The starting design was a 93-residue helical minibinder directed at a bacterial transcriptional regulator of the MarR family, a winged helix-turn-helix protein.

Target sequence: MECDIDMLERINEGLRLIHKKQELILDKVLTPYEITSLQFRIIFKVHKYGAIRVSQLAHKVDVLPSSLTRMVDHLVKNELLQRGYDKEDRRAVVIELTEKGNEVFTQVMDVYIQTASQYNLEDMESGVVTFMDFMKKLDGTMEELHPEKTT

Starting binder sequence: SPPATPEEVEEVKEIIAGLSDFQDKLAAIIAGLVLNSPKLSDEQKVRKLNFALRLAKDPANKKMIRLLIRLFKAGQKKGAKQLGKIVLSYVLF

Here is the predicted structure of the unmutated complex.
Amino acid sequence: MECDIDMLERINEGLRLIHKKQELILDKVLTPYEITSLQFRIIFKVHKYGAIRVSQLAHKVDVLPSSLTRMVDHLVKNELLQRGYDKEDRRAVVIELTEKGNEVFTQVMDVYIQTASQYNLEDMESGVVTFMDFMKKLDGTMEELHPEKTT
Amino acid sequence: SPPATPEEVEEVKEIIAGLSDFQDKLAAIIAGLVLNSPKLSDEQKVRKLNFALRLAKDPANKKMIRLLIRLFKAGQKKGAKQLGKIVLSYVLF
């Protein structure tokens, strides 16, 4: 009991710190490009999904449509994104990467990977094993709560 | 050392695109980071790549990580690092 609680807290703290570190790395990498981490996450989603409707993009990035519009306006002004219309529904605005936007995406990802690979990995294995063992135990608990209906 | 072949690059891209399970994605990320680490010795890299191989569940993912290990141990370190960067780029989105 007491040992399991300490392990859970260590795992959650580790995940929080990893996420925070990744955000700090991304923010640092993005400085020369004059875009925010949130704006880059928009570029990432557009790269992943291709030309995408504005409503779908707002959902994918989990932001209010008005906030998305302002961030997209900035990215369009900087020629990283462009607006168009869906071929099958001329009322639907789609967002896509420009050639410059794809170049920026590639450059940022390359620098991000180079920076992230400097993590100290010497002692990661025990933490990964502990985390995965916890996830397996959680899955077993969820099955006990919802037997037969989780198929 | 030689770069990864176009066939190796395309195989890795195809395998990564098919990964959906979190544990398999984590194994792939570990492999990519290990290959591109400036701090780990060659012996540490091999041990940690084998750890990533054991962590992976998907047979295609295991095949990919075995390829990375073979290239690294055969002295094709630049090819292995290149494939590792591709893995990281495609998994993170």

The binder's second helix laid F22, Q23, L26, I30 and L33 against target A116, L121, V128, F131 and M132, and the following loop reached target S117, Q118 and L121. From the third helix, binder K48 formed a salt bridge with target E125, and binder F51 covered target E125, V128 and V129. Near the binder's C-terminus, K85 and L88 met target I113, while F93 rested on target F44.

All structures and binding effects described here were computed, not measured. Each trial edited the binder and was compared with the reference, the best design up to that point.

The first trial, L40R, was predicted to impair binding. In the reference, this loop leucine lay against target L121, whereas the variant could not be placed on the target with confidence. A long, charged arginine was probably a poor substitute in a contact between two leucines.

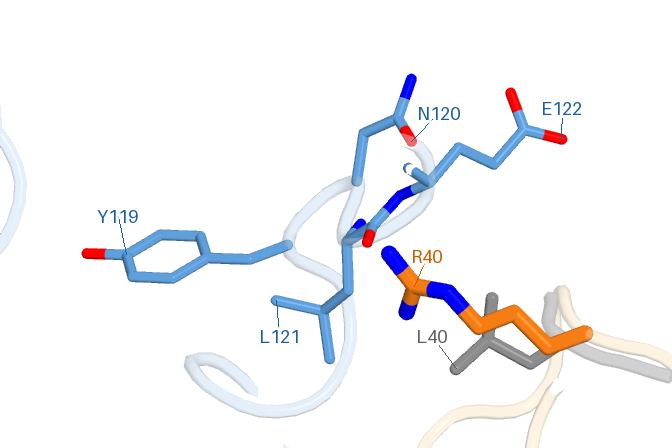
L40R overlaid on the reference pose near target Y119, N120, L121 and E122, with the old side chain gray, the new one orange and target residues blue. Throughout, dashed lines are the polar contacts of just the one model drawn; the description keeps to bonds found in a majority of the models.

K85Y came out behind in the prediction. The lysine, in the fifth helix, had leaned on target I113, and no reliable binding arrangement emerged with tyrosine. Lysine offers a flexible hydrocarbon stem and a charged tip, which may have suited a site bordered by target D110 better than a rigid ring did.

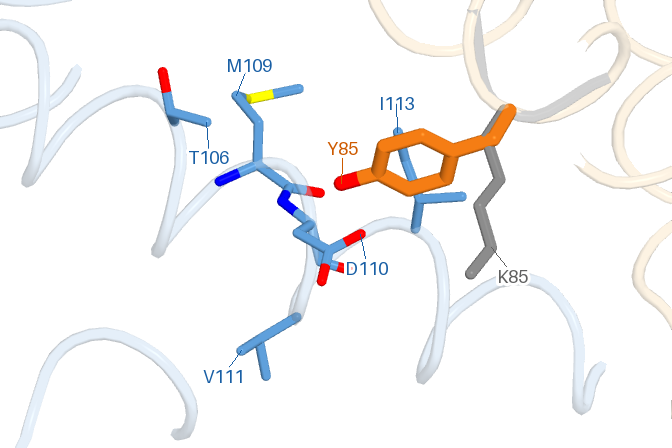
K85Y overlaid on the reference pose, with target M109, D110 and I113.

L88F, in the same helix, was predicted to be neutral. Leucine had touched target I113, but phenylalanine found no steady partner, and the binder shifted. Binder F51 gained target M132 and binder Y90 gained target F44, while binder F22, Q23 and K39 lost contacts. These changes may have offset one another, and the edit was not kept.

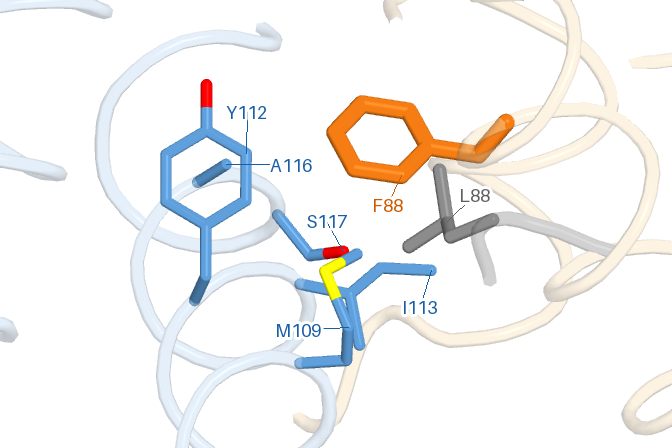
L88F beside target Y112, I113, A116 and S117.

With P38H, predicted affinity was lower. The loop proline had sat against target S117 and Q118, and the histidine variant's position was uncertain. Proline restricts the backbone, so replacing it may have loosened a loop that also presented binder K39 and L40 to the target.

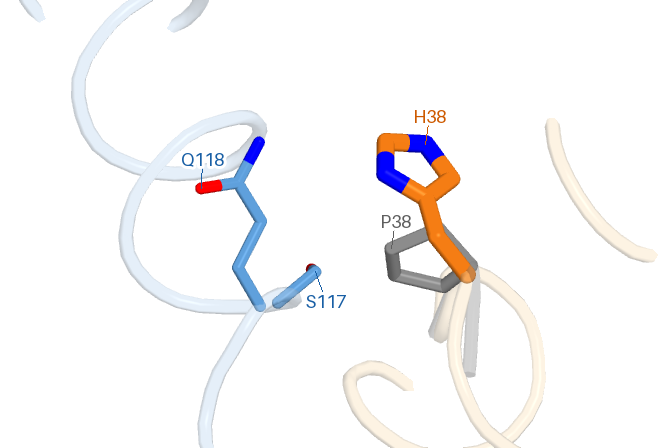
P38H overlaid on the reference pose, with target S117 and Q118.

F93W was predicted to be deleterious. The terminal phenylalanine had contacted target F44, and tryptophan left the complex without a dependable model. The edit preserved aromatic character, so the larger ring or its polar NH may have been the difficulty.

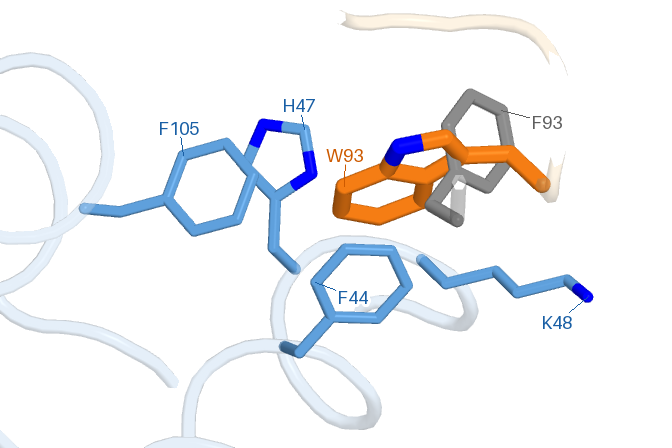
F93W overlaid on the reference pose, with target F44, H47, K48 and F105.

F51M was predicted to destabilize the complex. Phenylalanine had spanned target E125, V128 and V129 from the third helix, but the methionine variant did not settle convincingly on the target. A broad, flat ring probably covered this patch better than a thin, flexible chain. The starting design remained the reference.

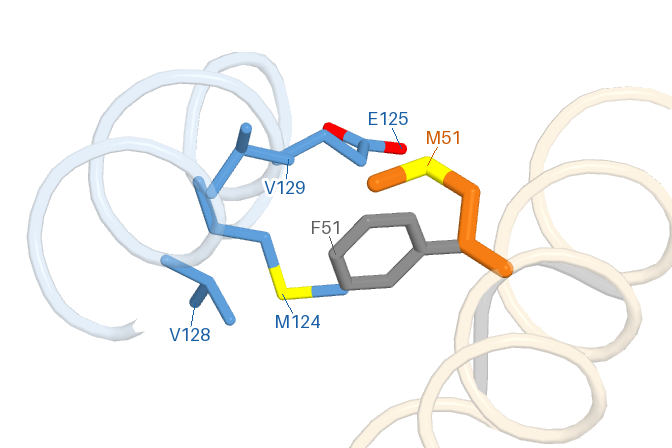
F51M overlaid on the reference pose, with target E125, V128 and V129.

N36H came out far ahead in the prediction. At the end of the second helix, asparagine had only grazed target S117, whereas histidine packed against target I113. Contacts also appeared farther away: binder S89 met target F105, binder Y90 made a backbone hydrogen bond to target K48, and binder F93 reached target Q22. The imidazole ring plausibly supplied a packing surface that the small amide lacked, helping to seat the C-terminal segment. This variant became the reference.

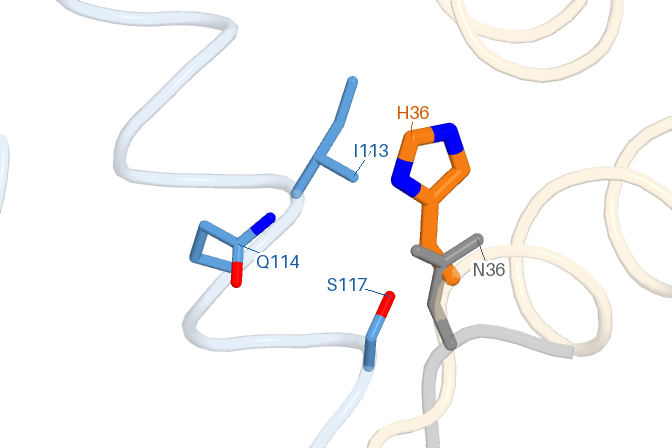
N36H with target I113, Q114 and S117.

For L33A, predicted affinity was much lower. This second-helix leucine had rested on target A116, and trimming it to a methyl group left no trustworthy placement for the binder. Alanine was probably too short to fill the space opposite so small a target residue.

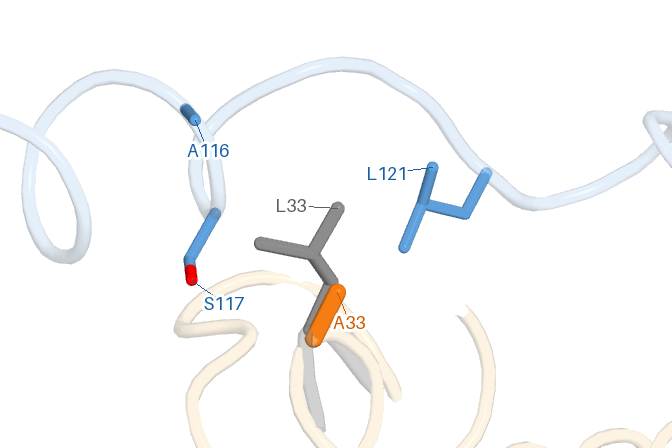
L33A overlaid on the reference pose, with target A116, S117 and L121.

The paired edit I16A/A17K, in the first helix, was predicted to improve binding. Position 16 had no consistent target contact before or after, and position 17 went from none to a faint touch on target K48. These contacts did not explain the gain, nor could it be assigned to either edit alone. Both were carried forward with N36H in the new reference.

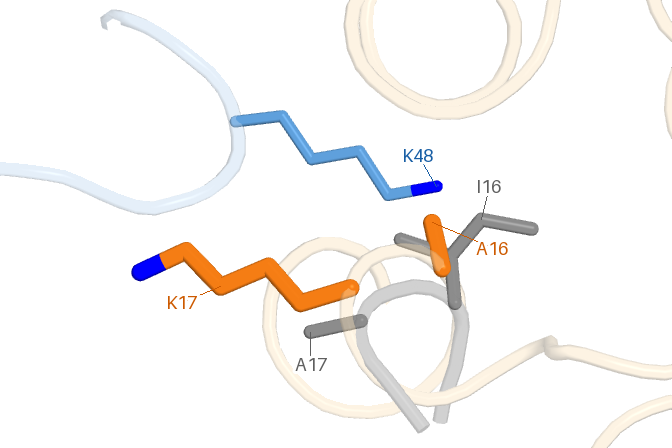
I16A/A17K near target K48.

K17R left predicted affinity about unchanged. Arginine, like lysine, only brushed target K48, suggesting that this peripheral position made little distinction between two long, positive side chains. Lysine was retained.

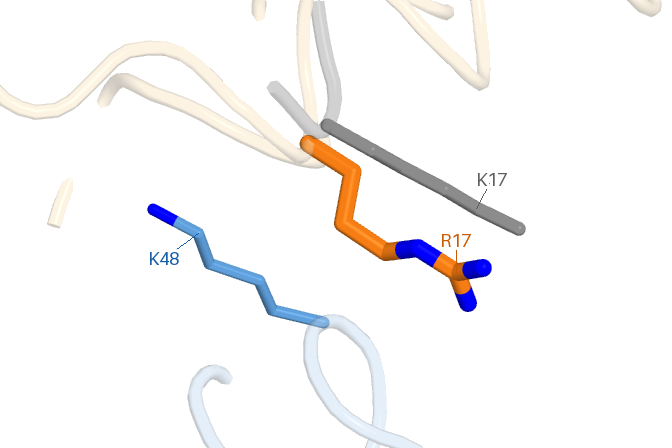
K17R near target K48.

L19E/L26W came out level with the reference in the prediction. In the loop before the second helix, binder L19 had scarcely reached target K48; glutamate formed a hydrogen bond with target Y49 and a salt bridge with target K60. Binder L26 had by now only skimmed target V128 and M132, while tryptophan packed against target I18, M124 and V128. Other contacts were rearranged, with binder L33 and V34 replacing binder L40 on target L121, and binder I30 leaving target M124. Such losses may have cancelled the gains, and neither edit was kept.

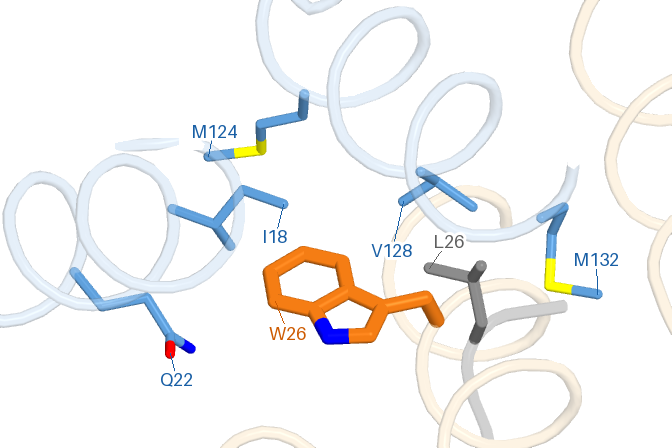
L26W with target I18, M124, V128 and M132.

Q44H/Y90Q was predicted to be strongly deleterious. Binder Q44, in the third helix, had hydrogen-bonded to target E122, but histidine held no lasting contact. At position 90, in the fifth helix, glutamine kept the backbone hydrogen bond to target K48 but lost the tyrosine's packing on target H47 and K48. New contacts with target M135, L138 and M142 accompanied losses at target M124 and M132. Either edit, or both, could have caused the decline.

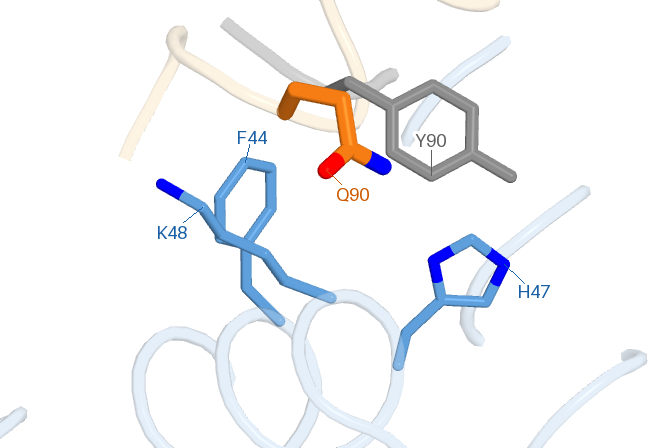
Y90Q with target F44, H47 and K48.

L92M, in the C-terminal tail, was predicted to be neutral. Methionine preserved the backbone hydrogen bond to target Q22 and the contact with target Y112, although it lost leucine's contact with target M109. A similarly sized nonpolar chain apparently sufficed, and the reference stood.

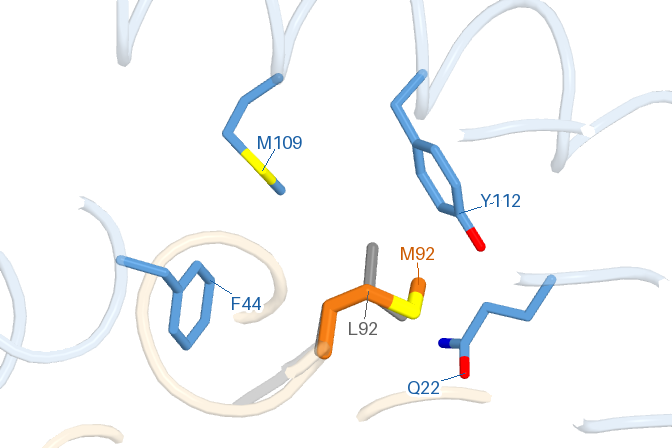
L92M with target Q22, M109 and Y112.

F93M came out behind in the prediction. In the reference, phenylalanine now nestled among target Q22, L26, F40, R41, F44, M109 and Y112. Methionine kept the backbone hydrogen bond to target K45 but no longer reached target Q22, R41 or M109. Binder K48 also lost its hydrogen bonds to the backbone of target L121 and E122. Together with the earlier F93W trial, this suggested that phenylalanine's size and shape suited the position particularly well.

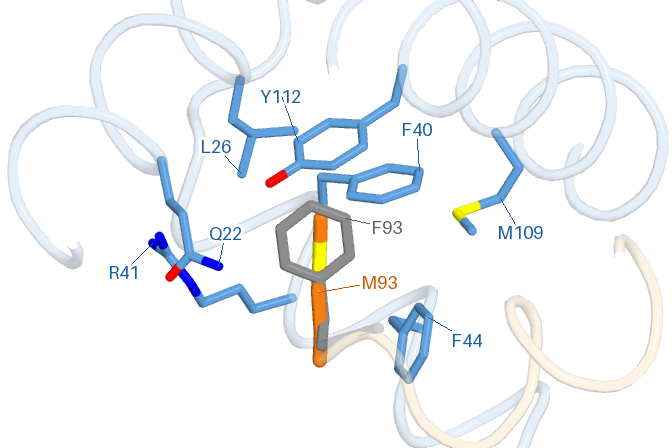
F93M among target Q22, L26, F40, R41, F44, M109 and Y112.

Q23M/Y90L was predicted to impair binding severely. In the second helix, methionine extended the glutamine's contact with target M132 to target F131 and M135. Leucine at binder position 90 kept the backbone hydrogen bond but gave up the packing on target H47 and K48. The binder shifted, and its L40 and K48 lost contacts with target L121. Both variants lacking binder Y90 thus fared poorly, which pointed to its ring as important, although each carried a second edit.

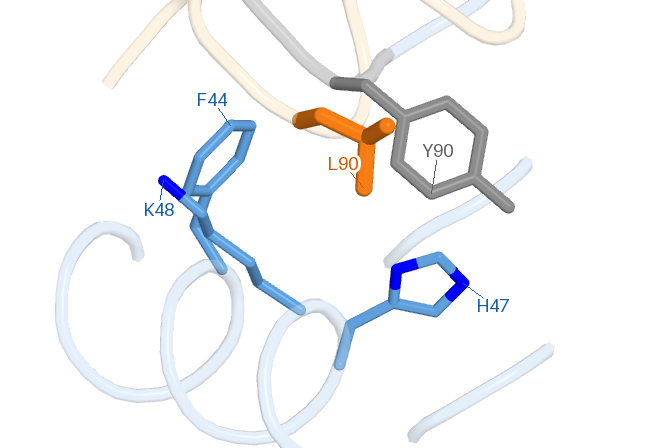
Y90L with target F44, H47 and K48.

The best design overall was I16A/A17K/N36H, which had a confidently modelled interface and came out far ahead of the start in the prediction.

Final binder sequence: SPPATPEEVEEVKEIAKGLSDFQDKLAAIIAGLVLHSPKLSDEQKVRKLNFALRLAKDPANKKMIRLLIRLFKAGQKKGAKQLGKIVLSYVLF

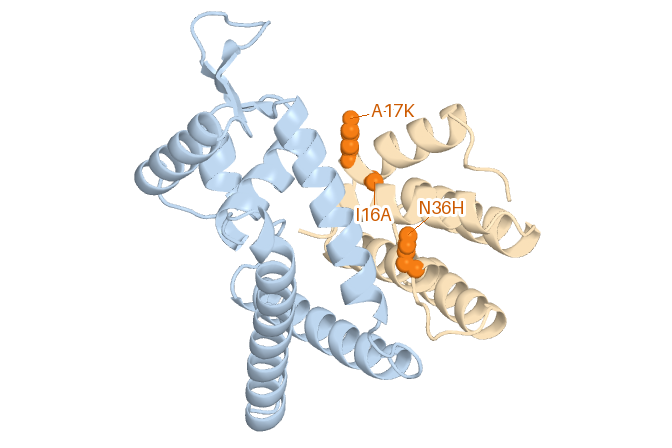
The final complex, with the target pale blue, the binder pale orange and side chains that differ from the start shown as orange spheres.

For this target, the predictions favored well-fitted nonpolar and ring-shaped side chains at a few binder positions. These were histidine at 36 against target I113, leucine at 33 against target A116, proline at 38 against target S117 and Q118, and leucine at 40 against target L121. Phenylalanine was preferred at 51, over target V128 and V129, and at 93, in the pocket around target F40, F44 and Y112. Tyrosine at 90, against target H47 and K48, was probably important too.

Polar contacts completed the modelled interface. Lysine was preferred at binder position 85, where it paired with target D110, while binder Q44 and K48 engaged target E122 and E125, respectively. Binder positions 17, 88 and 92 tolerated the conservative replacements tried. The predictions argued against shrinking binder L33, replacing P38 with histidine, putting arginine at 40 or tyrosine at 85, exchanging F51 or F93 for methionine, and enlarging F93. Additional contacts alone were no assurance of higher predicted affinity.